Design review of a minibinder against a MarR family regulator

The starting design is a helical minibinder of 74 residues that lays its first and third helices against a MarR family winged helix-turn-helix transcriptional regulator from Actinomycetes. All structures here, and all judgments of whether a mutation strengthens, weakens or preserves binding, are computed rather than measured.

Target sequence: MADKSHELAKSGPVTPPELRADTGYLLTRLGGESRRRWARMLAEHGMTPHHYGALITLENVKVTHQQHLAELIGVDPRNAVSVVDLLERRGLIERTRDPADRRRHAIRLTAEGHATFETLRHAGEAIEREMFDGLTGDERTALHALLQRLFEVTVDR

Starting design: GLSEEDEEFFDEVERVFDELAERLEFGDRDPERAREILRRLRELLKSASSPAREAFAEYYLDEALDEARFYGLI

Modelled complex:
Amino acid sequence: MADKSHELAKSGPVTPPELRADTGYLLTRLGGESRRRWARMLAEHGMTPHHYGALITLENVKVTHQQHLAELIGVDPRNAVSVVDLLERRGLIERTRDPADRRRHAIRLTAEGHATFETLRHAGEAIEREMFDGLTGDERTALHALLQRLFEVTVDR
Amino acid sequence: GLSEEDEEFFDEVERVFDELAERLEFGDRDPERAREILRRLRELLKSASSPAREAFAEYYLDEALDEARFYGLI
């Protein structure tokens, strides 16, 4: 009791060795840590990880409508509406008539949207450096490749 | 940047979300408990007094809603 209480007061909860041996547990906890750090950084800019996902997608992929964007970033269509609304209010995206089909709109980054994306991308690099500081460059590359393989089999079909 | 009070608000949002995540991980599929946790996240969002707090609480509420839907609790 006293020894346990003293330890918690000084250092907080410590993950038991039995849980640390479980790869799935490690993935869950590291995923939560990544989510927390990204969410806090993005909140400083009045945005969420969903907004960042939209910006990175629009930087790299032609998007024809909100549902298409929702599918690409993996969010409920309802969330995509609020994401698009915020980005549009902030002047980071614009809707334009598709030159190939005047009945449709395309969603594109504005100049401010590109600049904001670059600022957030740079801040995100700092988060990743902190989280992966204990790994060599080769180890980071190997980890990324393993995660890509797992992601393709389990999440991205 | 974020104030200490903002960080305390973020900590509370995370704590409430983590309660849902832990219950689901350990097999607790009680819709009443899930709805209670969602209400607490909505209250935190409603109380958010800054754009940073609003963004953070909104994100975690959205994630909690997605989790609850995935498990058929809503």

On the binder's third helix, F56 rests against target A39, R40 and A43, while Y59 spans target R35, A39, T48, P49 and H50. Binder A55 fits against target A43, G46 and M47, and binder A52 also meets A43. Further along, binder Y60 lies on target R35, E63 hydrogen bonds to target H50, and R69 sits near the like charge of target R78.

On the first helix, D11 and E14 form salt bridges with target R40, and E14 also touches target R36. Binder F10 covers target R40 and A43, F17 meets target R35, and L2, in the preceding loop, reaches target E44. Each variant is made from and compared with the reference, meaning the best design so far.

The F56E variant shows poorer predicted binding than the starting design. Glutamate only grazes target A39, R40 and A43, where the phenyl ring sits snugly. A nearby arginine might seem to invite an acid, but alanine methyl groups and an arginine's hydrocarbon stem make a largely nonpolar surface, which probably suits a carboxylate badly.

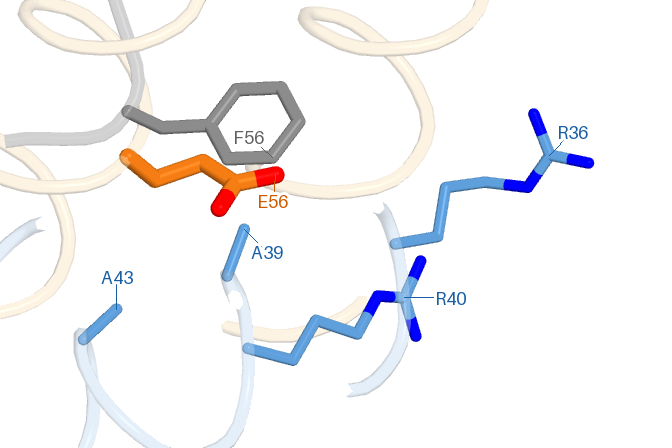
F56E beside target A39, R40 and A43, with the old side chain gray, the new one orange and target residues blue. In every panel, a dashed line is a polar contact in that particular model; a bond that most other predictions lack is treated as absent in the text.

Probably, F56W with Y59R leaves the binder holding the target far less tightly. The complex cannot be modelled reliably, so the new contacts are unknown. Tryptophan may crowd the site around target A39, and arginine would bring positive charge toward target R35 in place of a broad aromatic contact, but the two effects cannot be separated.

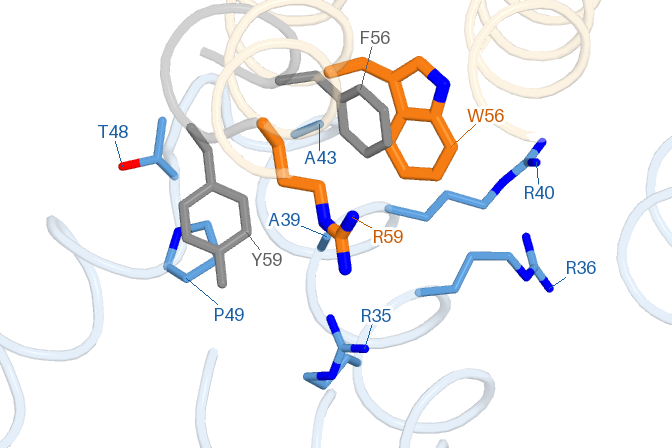
F56W and Y59R with target R35, A39, R40, A43, T48 and P49.

Against the target, the form carrying E14Y and F56W is predicted to perform far worse than the reference. Again no dependable placement emerges. Tyrosine cannot reproduce the salt bridge from E14 to target R40. Tryptophan at binder position 56 is shared with the previous variant, which makes it suspect without isolating it.

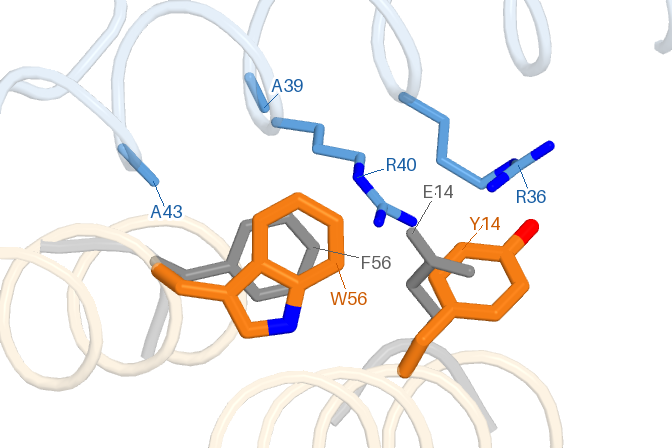
E14Y and F56W with target R36, A39, R40 and A43.

With E14D versus the reference, the variant is expected to bind more weakly. Aspartate keeps the charge and the contact with target R36 but loses the salt bridge to R40, presumably because it is one methylene shorter. Binder F10 also leaves target A43. New links from binder Y60 to the target R36 backbone and from binder E63 to target R35 apparently do not compensate.

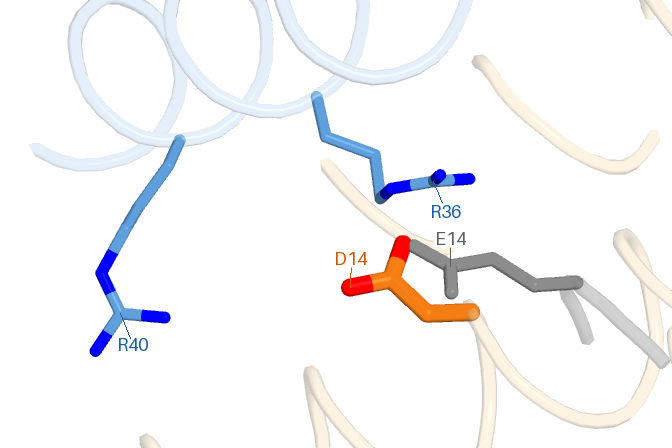
E14D beside target R36 and R40.

For the modelled complex, F56D is a strongly affinity-reducing change. It yields no trustworthy arrangement to inspect. As with glutamate, a likely cause is the exchange of a ring for a charge that is costly to strip of water beside target A39 and A43, and aspartate has even less nonpolar surface to offer.

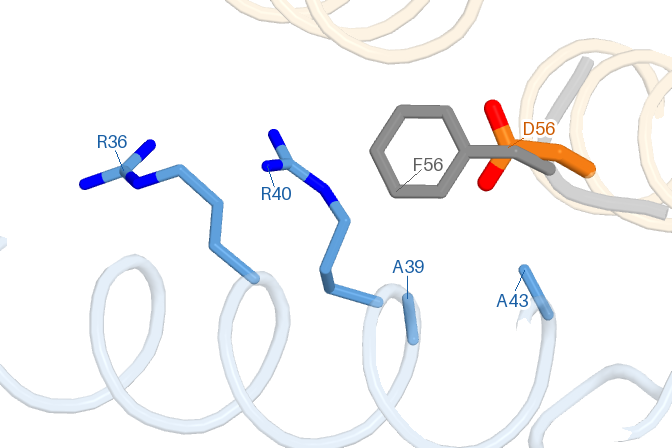
F56D with target R36, A39, R40 and A43.

The F56V variant, set against the reference, is a weaker binder in the predictions. Valine only brushes target A39 and A43 and no longer reaches R40. Binder F10 loses target A43, and binder A55 loses target M47. Being nonpolar seems insufficient here, since a short, branched side chain cannot cover what a flat ring does.

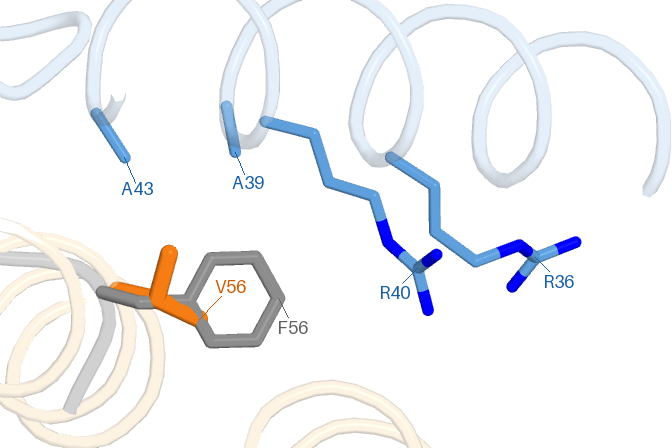
F56V with target R36, A39, R40 and A43.

The variant combining A52M and E58L shows poorer computed binding. Methionine lies on target G46 and M47 instead of A43, and leucine trades a faint contact with target S82 for one with N79. The whole binder shifts, bringing its L2 to target A43 and its E25 to target Y25, while its A55, F56 and Y59 lose target M47, R40 and A39 respectively. Loosening that central packing may outweigh the gains, whichever mutation drives it.

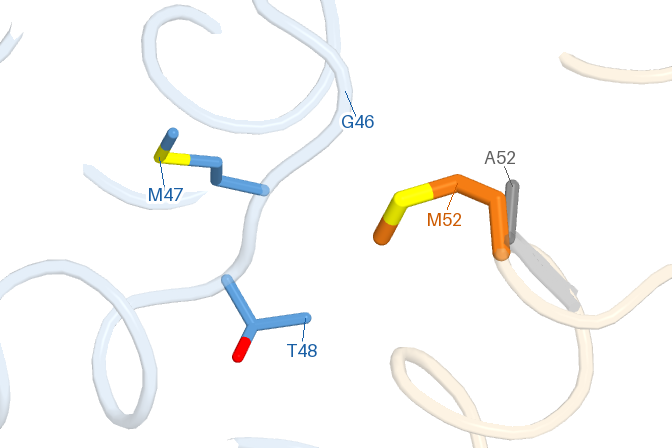
A52M near target G46, M47 and T48, with the old binder laid onto the new pose.

In the predictions, F17L leaves the binder gripping the target far less tightly. In the reference, the ring lies against target R35, whereas with leucine the binder's placement is uncertain. An aromatic face pairs well with arginine through stacking and cation-pi attraction, and leucine's lack of one may explain so large a loss from a modest substitution.

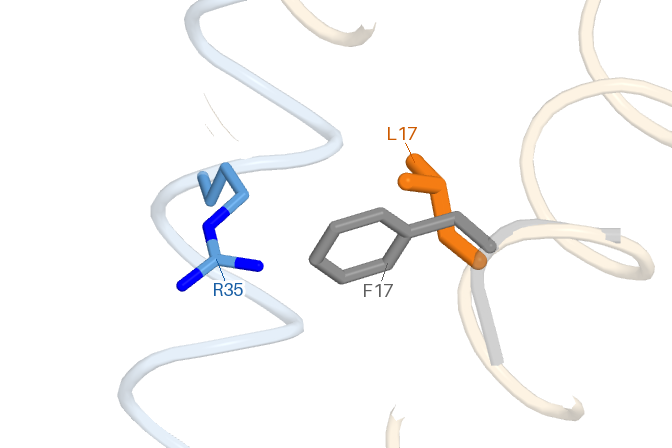
F17L beside target R35, with the variant laid onto the earlier design's pose.

Against the target, the F56H form is predicted to perform far better, and it becomes the reference. Histidine covers target A39, R40 and A43 just as phenylalanine does, so the contacts do not explain the gain. A compact, flat ring with polar edges may suit a site where alanines border an arginine, a reading consistent with the acids, valine and the tryptophan-containing variants.

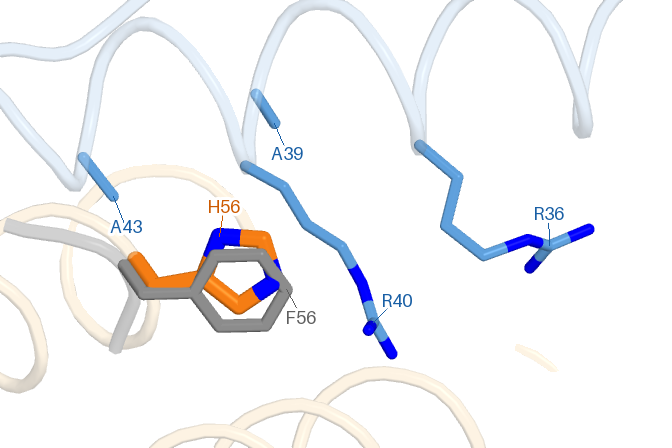
F56H with target R36, A39, R40 and A43.

With D11E and A52K versus this reference, the variant is expected to bind more weakly. The salt bridge from binder position 11 to target R40 fades to a glancing contact. Lysine settles against target A43 and E44, where alanine now only skims A43, and binder E14 gains a salt bridge to target R36. The weakened link to R40 is a plausible cause, although the lysine could also contribute.

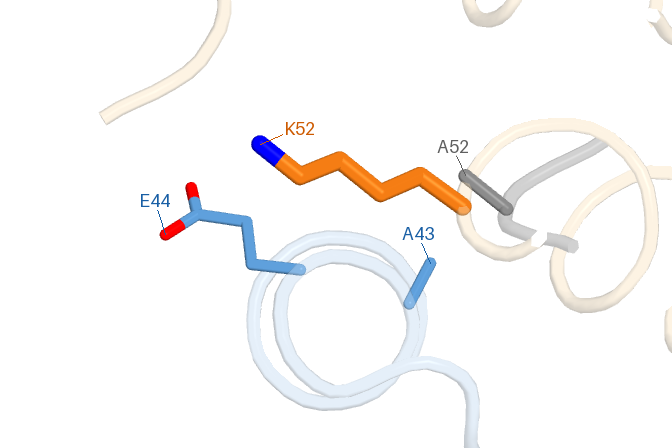
A52K beside target A43 and E44.

For the modelled complex, E8R with E25F is an affinity-enhancing change, and both mutations join F56H in the reference. Binder E25 scarcely reaches target Y25 and T28, whereas phenylalanine rests against both, extending the interface with a ring suited to a tyrosine and a threonine's methyl group. Binder position 8 has no consistent target contact before or after. The contacts point toward E25F, but neither mutation is tested alone.

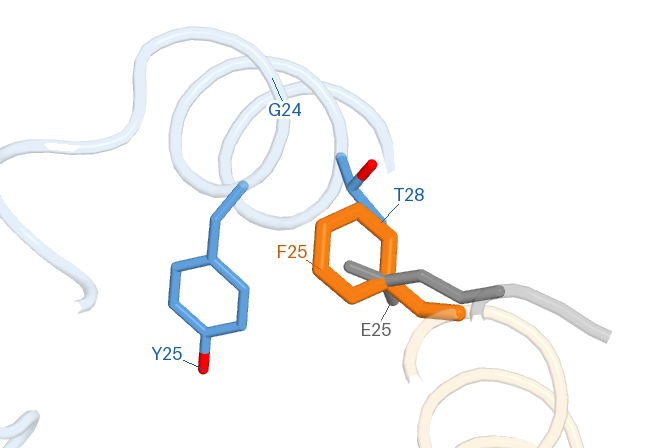
E25F beside target G24, Y25 and T28.

The A55Q and E63Q variant, set against the updated reference, is a far weaker binder by prediction. Q55 hydrogen bonds to the target G46 backbone but gives up alanine's close fit. Binder E63 forms a salt bridge with target R35 in this reference, while neutral Q63 merely grazes target H50. Binder D62 gains a hydrogen bond to target N79, yet H56 loses target R40 and A43, and Y59 loses target A39. The new hydrogen bonds appear a poor trade for a charge pair and central packing.

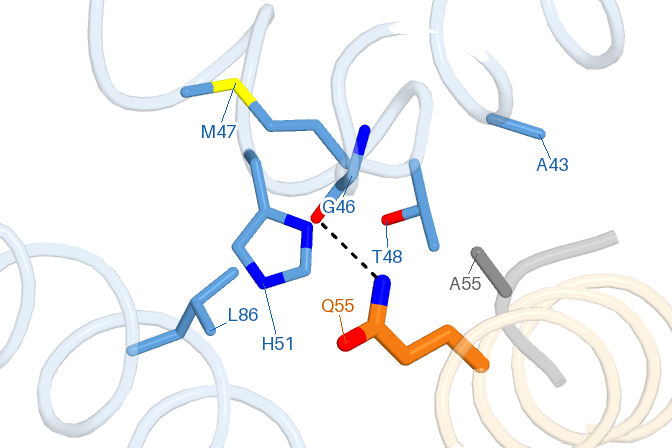
A55Q with target A43, G46, M47, T48, H51 and L86.

The variant with A55L and D62T shows essentially unchanged predicted binding, so the reference stands. Leucine keeps target G46 and M47 and exchanges A43 for T48. Threonine sits against target H50, which aspartate only skirts. Binder A52 gains target A43 as H56 loses it, and these exchanges may simply cancel.

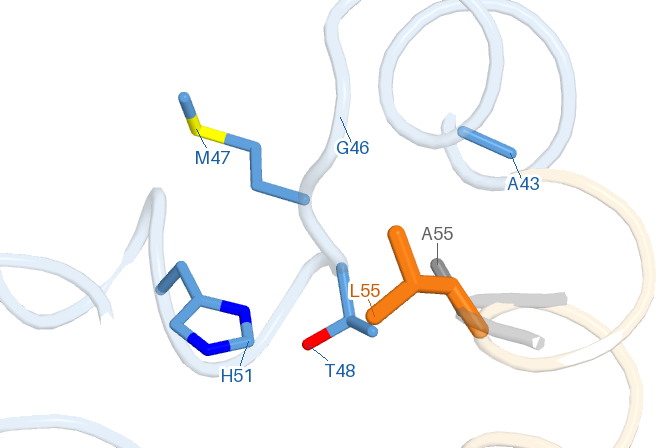
A55L with target A43, G46, M47, T48 and H51.

F25L with A52W is expected to leave the binder attached far less tightly. Leucine keeps target T28 but loses target Y25. Tryptophan takes up a place on target G46, while binder A55 loses both G46 and A43; a new hydrogen bond joins binder D62 to target N79. Losing the aromatic pairing, displacing A55, or both could account for the decline.

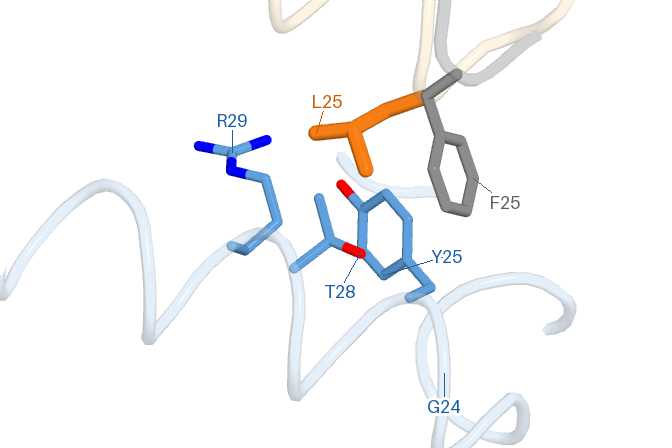
F25L with target G24, Y25, T28 and R29.

Against the target, the F10W and F17E form is computed to perform far worse than the reference. No reliable model of the complex results. Tryptophan may be too large for phenylalanine's place over target R40 and A43. Glutamate could in principle pair with target R35, but it removes the same ring as F17L, which may be enough to explain the loss.

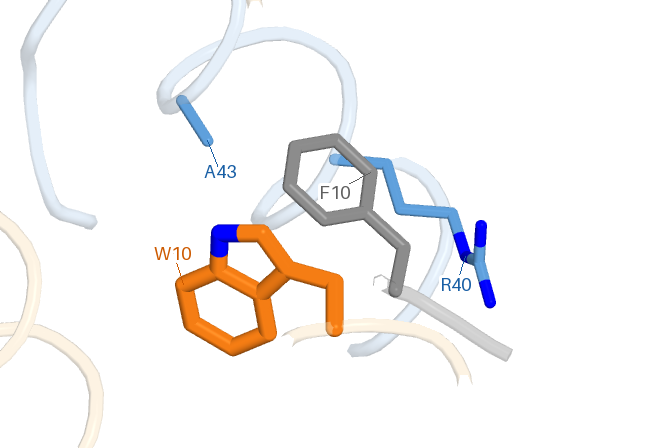
F10W beside target R40 and A43.

With L2Y and A55I versus the reference, the two designs are predicted to bind about equally, and neither mutation is carried forward. Tyrosine adds target R40 to leucine's contact with E44 and hydrogen bonds to the backbone of both. Isoleucine keeps alanine's partners and adds target T48. However, binder F10 and H56 lose target A43 while binder A52 gains it, so the additions may be offset at the centre.

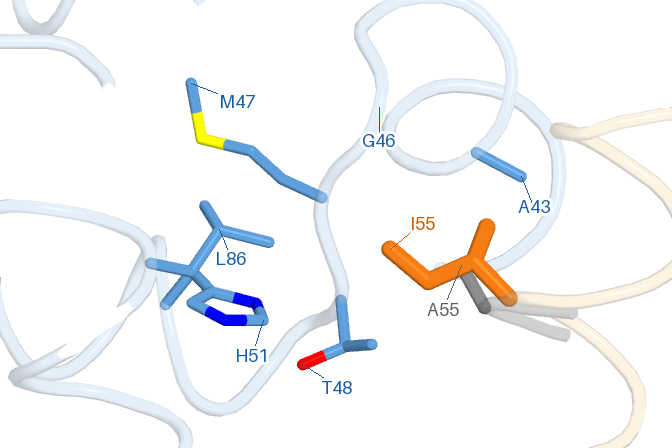
A55I with target A43, G46, M47, T48, H51 and L86.

For the modelled complex, F25I with E63D is a strongly affinity-reducing change. Isoleucine, like leucine, keeps target T28 but loses target Y25, while aspartate preserves the salt bridge to target R35. The missing ring is therefore the likelier cause, though the shorter acid may also carry a cost.

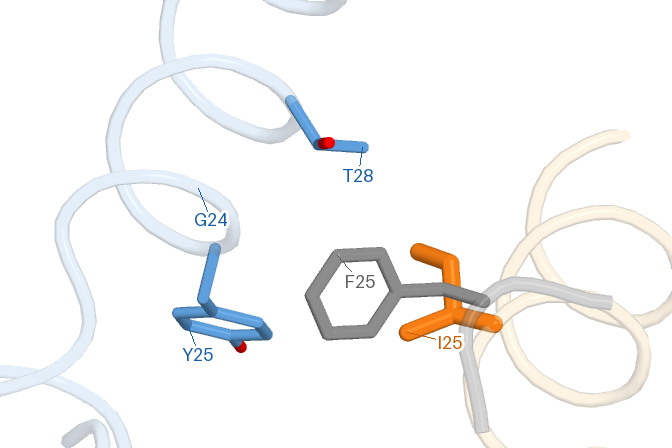
F25I beside target G24, Y25 and T28.

The Y60Q variant, set against the reference, is predicted to be a far weaker binder. Tyrosine lies against target R35, whereas with glutamine the binder's position cannot be assigned with confidence. Glutamine can hydrogen bond but has no aromatic face, suggesting once more that this arginine favors rings beside it.

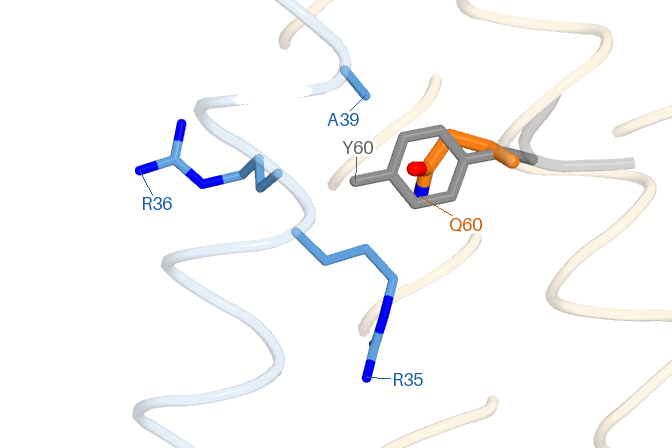
Y60Q with target R35, R36 and A39.

The E58T variant shows about the same computed binding, and the reference is kept. Glutamate only brushes target S82, and threonine makes no lasting contact, so this peripheral position seems to contribute little.

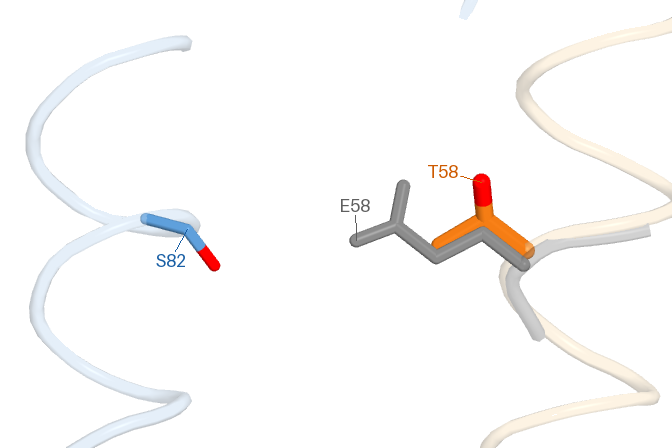
E58T near target S82.

The best design overall carries E8R, E25F and F56H and is predicted to bind far better than the starting design. Its confidently modelled interface keeps the original core and extends it, with binder F25 on target Y25 and T28 and binder F26 on target S5 and L19.

Final design: GLSEEDERFFDEVERVFDELAERLFFGDRDPERAREILRRLRELLKSASSPAREAHAEYYLDEALDEARFYGLI

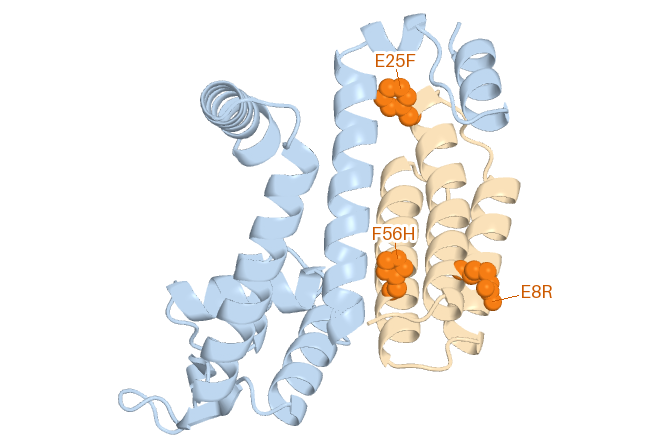
The final complex, with the target pale blue, the binder pale orange and the side chains that differ from the start as orange spheres.

The predictions favor a binder that surrounds target R35 and R40 with both rings and acids. Binder F17, Y59, Y60 and E63 serve R35, while F10, H56, D11 and E14 serve R40, where the length of each acid appears to matter. Binder position 56 does best with a compact ring over target A39 and A43, histidine ahead of phenylalanine, and position 25 appears to want an aromatic side chain that reaches target Y25. Position 55 seems to accept alanine, leucine or isoleucine, and position 58 tolerates threonine.

The predictions argue against acids or valine at binder position 56, shortening E14, and removing the rings at 17 or 60. Tryptophan at 10 or 56, large side chains at 52, aliphatic ones at 25, arginine at 59, and glutamine at 55 or 63 also warrant caution, although each is seen only alongside another mutation. Added contacts at the rim bring no predicted gain when the packing over target A39, R40 and A43 loosens in exchange.